# Fitting an antibody Fv to a NusA-like transcription termination factor

How can one binder satisfy a surface that is oily in some places and charged in others? The target, a NusA-like transcription termination signal-binding factor from the DPANN group, presents helices that mix leucines and tyrosines with polar side chains, beside charged loop residues. A binder must cover the nonpolar parts without leaving polar groups short of partners.

Target sequence: MTTLKYDLEVLGYMNYFKRVTKLNPKDCFTAGESIVFFAPEGKAGLAIGKNGQNVALLQDKLKKNIKVMEFGDDAEKLIANYVFPLKPASISISERSGKRIIEIKFNYPRERRSLLANTQTKLKQLKTIVNRYHPEIADLRVLQ

Starting Fv: VH: EVKLLESGPGLVAPSESLSITCTISGFSLSKSDISWIRQPPGKGLEWLGVISDKGKTTFNSLFKSRLSITRDNSKSQVFLEMDSLQTDDTAMYYCAKESVALLIGYWGQGTSVTVSS VL: EIVMTQSPKFMSTSIGDRVNITCKATQNVENFLTWYQQKPGQSPQALIFLASYRHTGVPARFTGSGSGTDFTLTINNVKSEDLADYFCLQYYTDPFTFGSGTKLEIK

Backbone model:
Amino acid sequence: MTTLKYDLEVLGYMNYFKRVTKLNPKDCFTAGESIVFFAPEGKAGLAIGKNGQNVALLQDKLKKNIKVMEFGDDAEKLIANYVFPLKPASISISERSGKRIIEIKFNYPRERRSLLANTQTKLKQLKTIVNRYHPEIADLRVLQ
Amino acid sequence: EVKLLESGPGLVAPSESLSITCTISGFSLSKSDISWIRQPPGKGLEWLGVISDKGKTTFNSLFKSRLSITRDNSKSQVFLEMDSLQTDDTAMYYCAKESVALLIGYWGQGTSVTVSS
Amino acid sequence: EIVMTQSPKFMSTSIGDRVNITCKATQNVENFLTWYQQKPGQSPQALIFLASYRHTGVPARFTGSGSGTDFTLTINNVKSEDLADYFCLQYYTDPFTFGSGTKLEIK
């Protein structure tokens, strides 16, 4: 008997992703009105498809916004993959009161504003993603 | 609670048309795909077709020339029309809500249609 | 279209027995297969989806296995309430097609 690792809805999302993209997703979960899929490392472009055709098909059928990310094995890679095409000047880990904090700095104010826009929706999603794989990270902060 | 309820004519004469209404509750029709399936007496299930949330239809090729599926989101209703009925169109007719994992996950109770003179 | 062939078409068994019902596809359908149970006078109900995952509330004595072209529904410790018709459905590609069905009777 197979033990269910994901709930039925998410398992359905993962299998439909495989049908469309021909890739096994590394992971899948919902975040607000979005479904986040983790493609195998180096495969996000294949998953998205030419001119985003696979993402468009997934969005139409699954009735939610689709975010495709590459899996990254450390928090720095994960963050860099999330914020792409923005390029952080640095992503560093510091310790404050025994807790590990990630600090992100951009070269230009417009890049910082882009991540923090819309009531910090992107930053909140990024925090959710990082917490999923690196629960030892207590907070993410975007420096000036 | 997800519910689907079919309502149809019961008895239809040969060569006439069939019209069945599927009324839904407990979910948003405007974001849902609805399938139609039938089951002749003592026989297996036959998939008839589907209407998407955007109104796109796909039909089983065996029935395509005789079928029409339409929707009215404001009434929470989906409609099946079938032309030129013959006695072998006698069946229980079901509407169902699709889901990605199960495909046909929530079925109506069915409505019986008998084609007889 | 993909033809789904079920075997056996009819089976008579005793309470407590183990029953295997098979579904064979003419083409690879990966794991896009659902098993349904239809008790007399009722509409179909999903038992197993994606070939091997039990639907909510389905007893553990029902299991699904297989992938590709060959699929099996296993009923362990058959009970009187298992009197039903059993169908598979492939949903890999349009048109979606049901298996020919298996009628299970209890002696």

Every structure and outcome here is computed, and none is measured. Numbering runs sequentially along each chain. Binder residues are marked VH or VL, and unmarked residues belong to the target. Each design is built on and compared with the current lead, initially the starting Fv.

## 1. VL T93S

VL Thr93, in CDR-L3, only grazes Arg19. What happens when serine takes away its methyl group?

The edit is predicted to be harmless, and the lead is unchanged. Serine makes the same glancing contact, so the methyl probably contributes little.

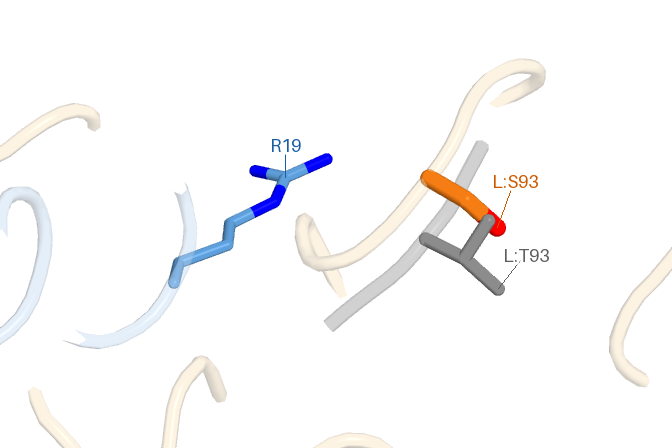
VL T93S near target Arg19, with the old side chain gray, the new one orange and target residues blue. In every panel, a dashed line is a polar contact in that particular model; the discussion ignores those that don't recur across predictions.

## 2. VL S52A

VL Ser52, in CDR-L2, has no lasting contact with the target. Does it matter if alanine removes its hydroxyl?

The calculation is indifferent, and serine stays. Alanine finds no steady partner either, as expected for a position outside the interface.

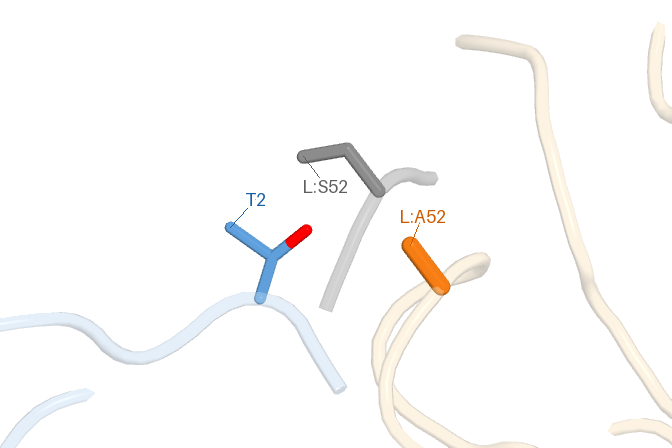
VL S52A with target Thr2.

## 3. VL L50K

VL Leu50, in CDR-L2, rests against Asn15. How does a longer, positively charged lysine fare here?

It is disfavored by the calculation and dropped. No reliable binding arrangement emerges, so there are no new contacts to inspect. Lysine may be costly because it brings a charge against a largely uncharged stretch of helix.

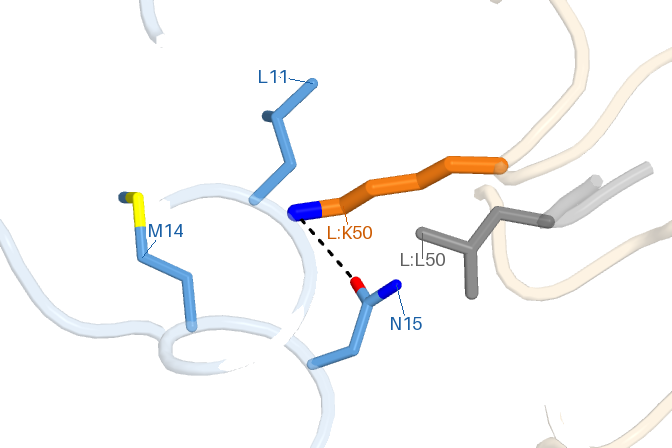
VL L50K with target Leu11, Met14 and Asn15.

## 4. VH D33T and VL Y53R

VH Asp33, in CDR-H1, forms salt bridges with Lys61 and Lys63, while VL Tyr53, in CDR-L2, lies against Leu11. What follows from making them threonine and arginine?

Together the edits are predicted to be harmful, and neither is kept. The complex cannot be modelled with confidence. Removing an acid from two lysines could be responsible, as could placing a charge beside a leucine, but this design cannot separate them.

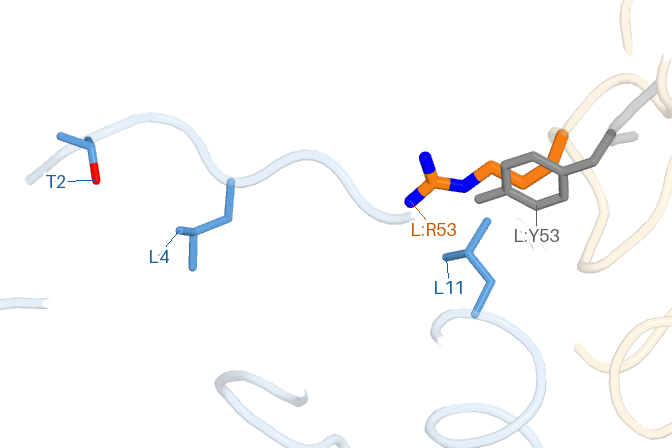
VL Y53R with target Thr2, Leu4 and Leu11.

## 5. VH A101S

VH Ala101, in CDR-H3, brushes Leu8 and Gly12. What does adding a hydroxyl do?

The calculation disfavors serine, so alanine remains. The binder has no dependable placement on the target. A plausible reason is that this nonpolar patch offers a hydroxyl little to replace the water it would lose.

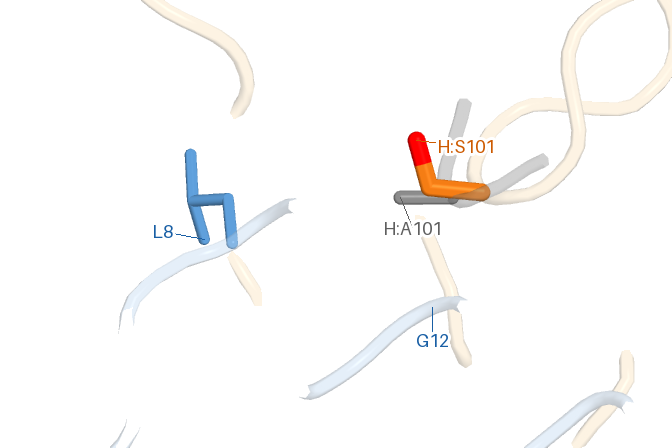
VH A101S with target Leu8 and Gly12.

## 6. VL Y92F

VL Tyr92, in CDR-L3, hydrogen-bonds to Arg19 through a backbone contact. How does phenylalanine, the same ring without the hydroxyl, compare?

The swap is predicted to be harmless but does not displace the current lead. The binder shifts, and VL Phe49 gains contact with Leu11. The backbone hydrogen bond survives, which suggests that the hydroxyl is dispensable.

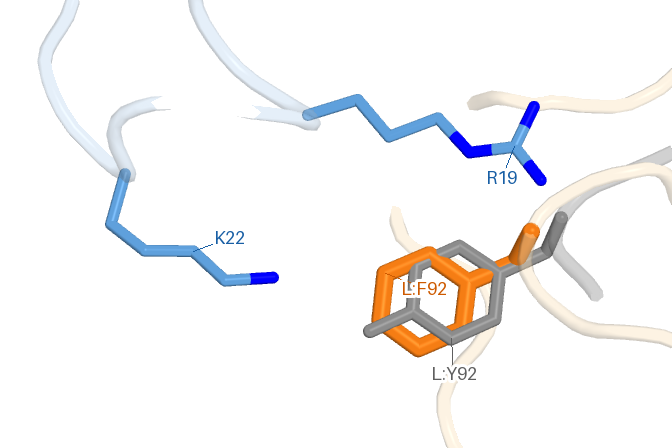
VL Y92F with target Arg19 and Lys22.

## 7. VL F32Y

VL Phe32, in CDR-L1, leans on Asn15 and Arg19. What is the effect of giving this ring a hydroxyl?

The edit is strongly favored by the calculation, and this design becomes the current lead. VL Tyr32 hydrogen-bonds to Asn15 while staying against Arg19. Tyrosine probably suits the spot because it pairs with the amide without giving up the ring's packing.

CDR-H3 adjusts too. VH Val100 trades Gly12 for Lys61, VH Ala101 settles onto Gly12 and Tyr13, and VH Glu98 loses its salt bridge to Lys61.

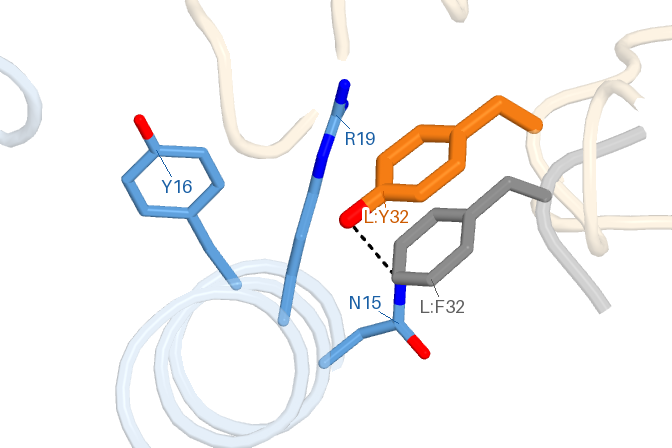
VL F32Y with target Asn15, Tyr16 and Arg19.

## 8. VL F96Y

VL Phe96, in CDR-L3, makes no steady target contact. What does the same substitution do here?

It is predicted to be helpful and joins VL F32Y in the current lead. VL Tyr96 just reaches Lys61. VH Val100 regains Gly12, VH Ala101 moves from Gly12 and Tyr13 to Leu8, and VH Leu102 loses contact with Glu9. So faint a new contact hardly explains the gain, which may instead reflect how CDR-H3 sits.

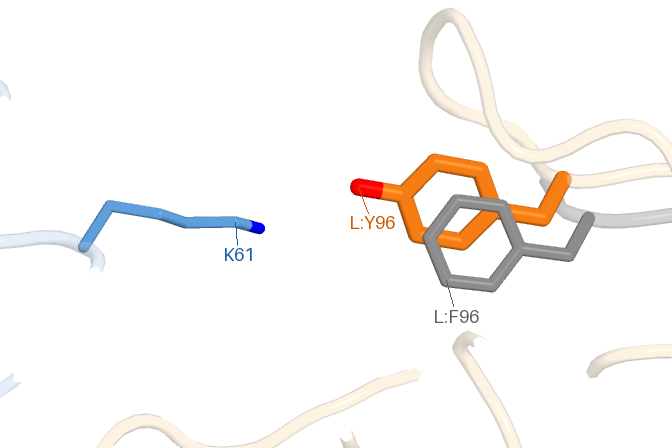
VL F96Y with target Lys61.

## 9. VL H55L

VL His55, in CDR-L2, packs against Leu8. How does leucine, a purely nonpolar partner, compare?

The calculation disfavors it heavily, and histidine is retained. VL Leu55 touches Asp7, Leu8 and Leu11, but the whole binder shifts. VH Ala101 gains a backbone hydrogen bond to Asn15 and contact with Tyr16, and VH Leu103 meets Leu11.

Meanwhile, the salt bridges from VH Lys31 to Glu33 and from VH Asp33 to Lys63 break, and VH Asp53 no longer packs against Lys63. The extra helix contacts seem to come at the expense of the charged loops.

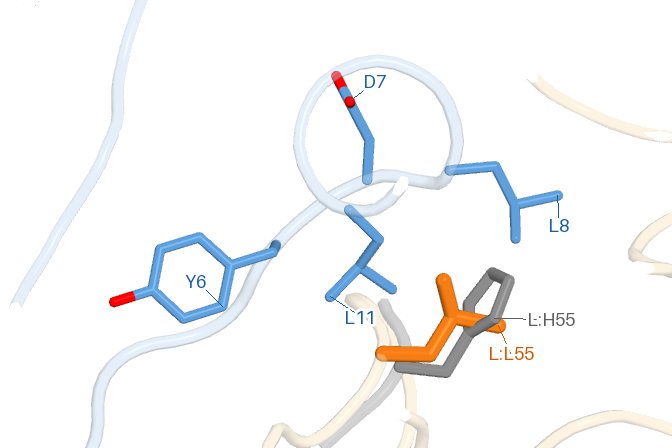
VL H55L with target Tyr6, Asp7, Leu8 and Leu11, the old binder overlaid on the new pose.

## 10. VH S99A and VL F49L

VH Ser99, in CDR-H3, skims Leu8, and the framework residue VL Phe49 covers Leu8 and Leu11. What happens with alanine and leucine in their places?

This pair is predicted to be very harmful and is discarded. VH Ala99 packs against Leu8, and VL Leu49 keeps both leucine contacts, but the binder moves. VH Ala101 gains a backbone hydrogen bond to Asn15, VH Leu103 reaches Leu11, and VH Tyr106 reaches Leu8.

The same contacts with Glu33 and Lys63 disappear as in design 9. The shift is the likely cause, though it cannot be pinned on either edit.

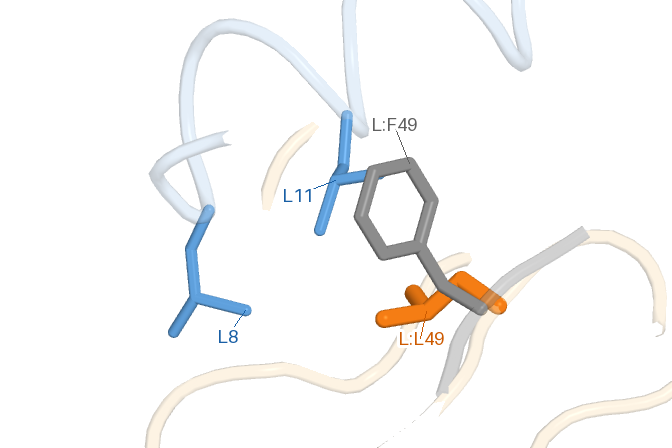
VL F49L with target Leu8 and Leu11, the old binder overlaid on the new pose.

## 11. VH K31R and VH L103G

VH Lys31, in CDR-H1, forms a salt bridge with Glu33, while VH Leu103, in CDR-H3, has no stable target contact. How do arginine and glycine fare together?

The combination is favored by the calculation, and both edits enter the current lead. VH Arg31 keeps the salt bridge, and VH Gly103 stays clear of the target. The contacts leave the gain unexplained. Arginine might pair better with the acid, or glycine might relax the loop, but neither is tested alone.

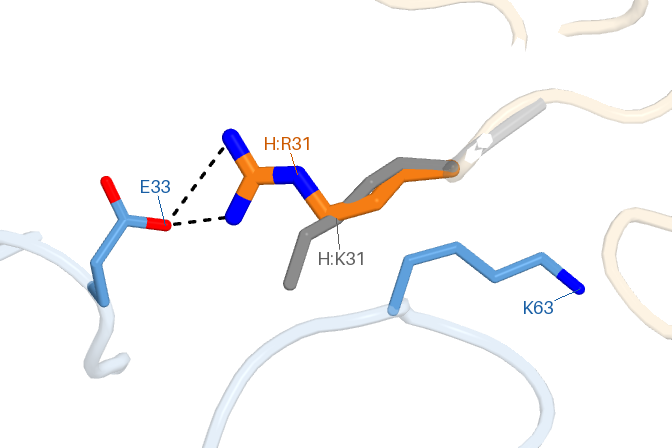
VH K31R with target Glu33 and Lys63.

## 12. VH D53P

VH Asp53, in CDR-H2, both packs against Lys63 and forms a salt bridge with it. What does an uncharged, rigid proline do?

Proline is predicted to be harmless, with no advantage, so aspartate stays. The packing remains and the salt bridge goes. VH Asp33 may already give Lys63 the countercharge it needs.

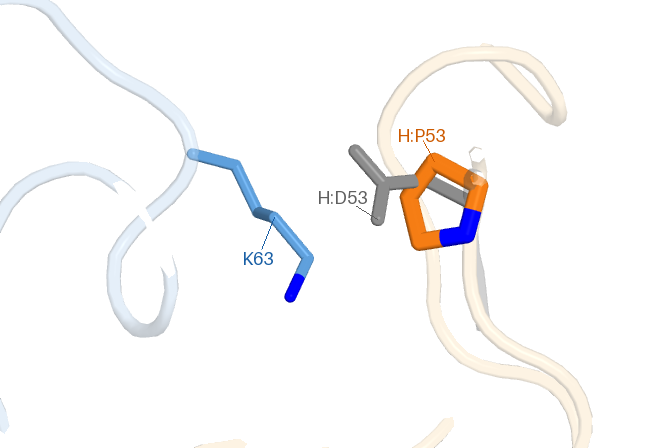
VH D53P with target Lys63.

## 13. VL Y53N

VL Tyr53 lies against Leu11. How does a small, polar asparagine compare?

The calculation has no real preference, and tyrosine is kept. VL Asn53 scarcely reaches Leu11, so the ring appears optional, perhaps because VL Phe49 and VL Leu50 also cover that leucine. Loss of the ring alone is therefore an unlikely explanation for design 4.

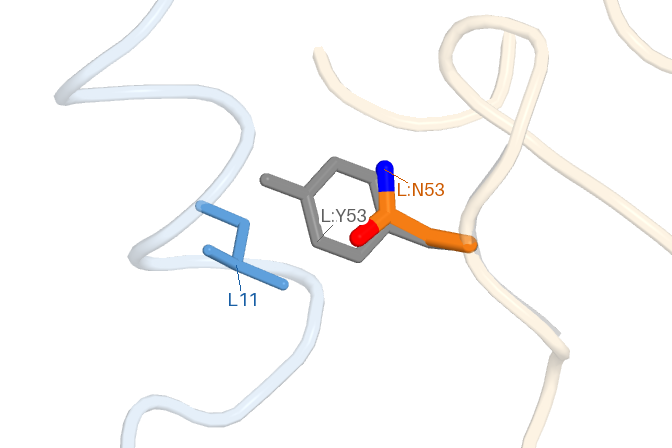
VL Y53N with target Leu11.

## 14. VL Y92H

In the current lead, VL Tyr92 packs against Arg19 as well as making its backbone hydrogen bond. What changes with histidine?

The edit comes out as harmless in the prediction and is not adopted. VL His92 preserves both interactions and adds another hydrogen bond to Arg19, to no evident benefit. With tyrosine, phenylalanine and histidine all tolerated, their shared backbone contact may matter more than the choice of ring.

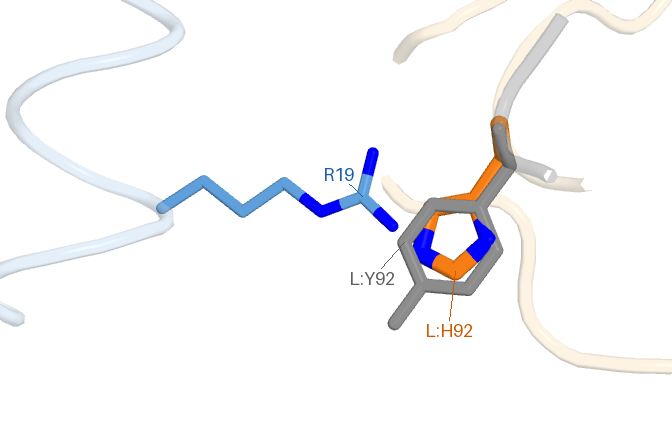
VL Y92H with target Arg19.

## 15. VH V100A

VH Val100, in CDR-H3, nestles among Gly12, Tyr13, Tyr16, Lys61 and Leu62. What comes of trimming it to alanine?

The smaller residue is neither favored nor disfavored by the calculation, and valine stays. VH Ala100 retains only light contact with Gly12 and Leu62. The contacts do not explain why so much packing can be spared.

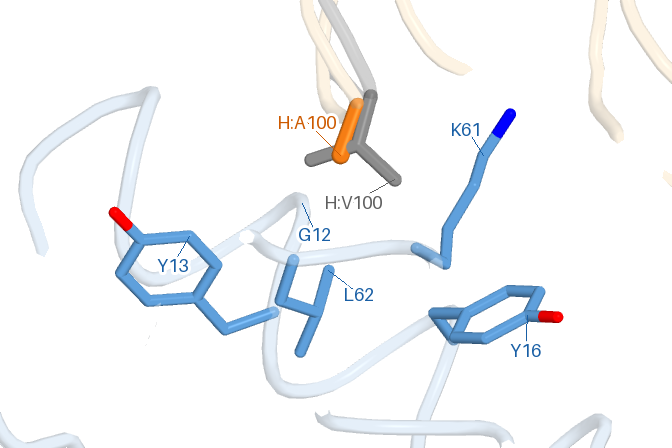
VH V100A with target Gly12, Tyr13, Tyr16, Lys61 and Leu62.

## 16. VH R31Q and VH D53S

VH Arg31 pairs with Glu33, and VH Asp53 with Lys63. What if glutamine and serine neutralize both?

Jointly the edits are predicted to be harmless, leaving the current lead in place. VH Gln31 gives up Glu33 and grazes Lys63, while VH Ser53 hydrogen-bonds to Lys63. Neither salt bridge seems essential, so the losses in designs 9 and 10 probably reflect the wider displacement more than any one broken pair.

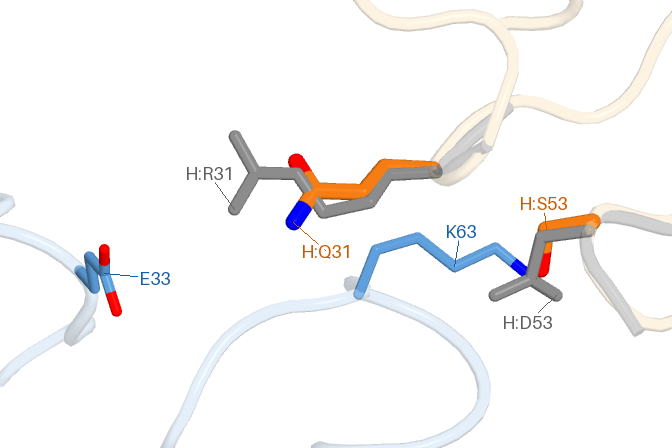
VH D53S and VH R31Q with target Glu33 and Lys63.

## The resulting Fv

The best overall is design 11, carrying VL F32Y, VL F96Y, VH K31R and VH L103G. The calculation favors it strongly over the starting Fv and models its interface with confidence.

Final sequence: VH: EVKLLESGPGLVAPSESLSITCTISGFSLSRSDISWIRQPPGKGLEWLGVISDKGKTTFNSLFKSRLSITRDNSKSQVFLEMDSLQTDDTAMYYCAKESVALGIGYWGQGTSVTVSS VL: EIVMTQSPKFMSTSIGDRVNITCKATQNVENYLTWYQQKPGQSPQALIFLASYRHTGVPARFTGSGSGTDFTLTINNVKSEDLADYFCLQYYTDPYTFGSGTKLEIK

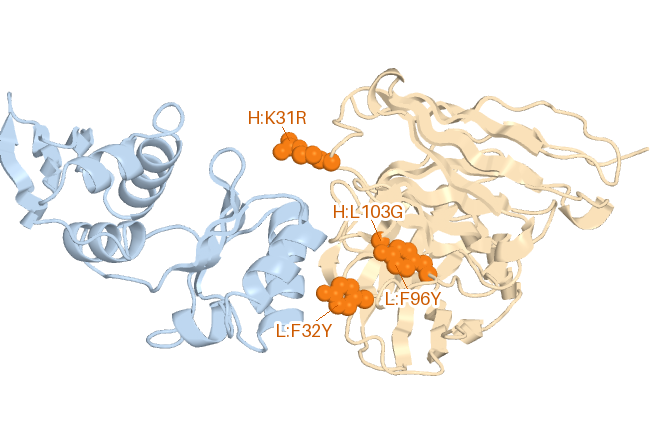
The final complex, with the target pale blue, the binder pale orange and side chains that differ from the start as orange spheres.

## What does this target want?

At Asn15 and Arg19, the predictions favor a ring that can also hydrogen-bond. Tyrosine at VL 32 gives the clearest gain, and VL Asn31 also bonds to Asn15. VL 92 supplies a backbone hydrogen bond and accepts several rings. Tyrosine is also preferred at VL 96, for less clear reasons.

Around Leu8 and Leu11, they favor uncharged packing from VL Phe49, VL Leu50, VL His55, VH Ala101 and VH Leu102. Neighboring VH 100 takes valine or alanine, and VL 53 takes tyrosine or asparagine.

At the charged edge, the favored design pairs VH Arg31 with Glu33, VH Lys54 with Asp60, and VH Asp33 and VH Asp53 with Lys63. VH 31 and VH 53 tolerate neutral replacements, while VH Asp33, changed only within a disfavored pair, is prudent to keep. VH Gly103 is supported only in combination with VH Arg31.

The predictions argue against lysine at VL 50, serine at VH 101, leucine at VL 55, and VH S99A combined with VL F49L. Above all, they disfavor extra packing near Leu8 when it draws the binder away from Glu33 and Lys63.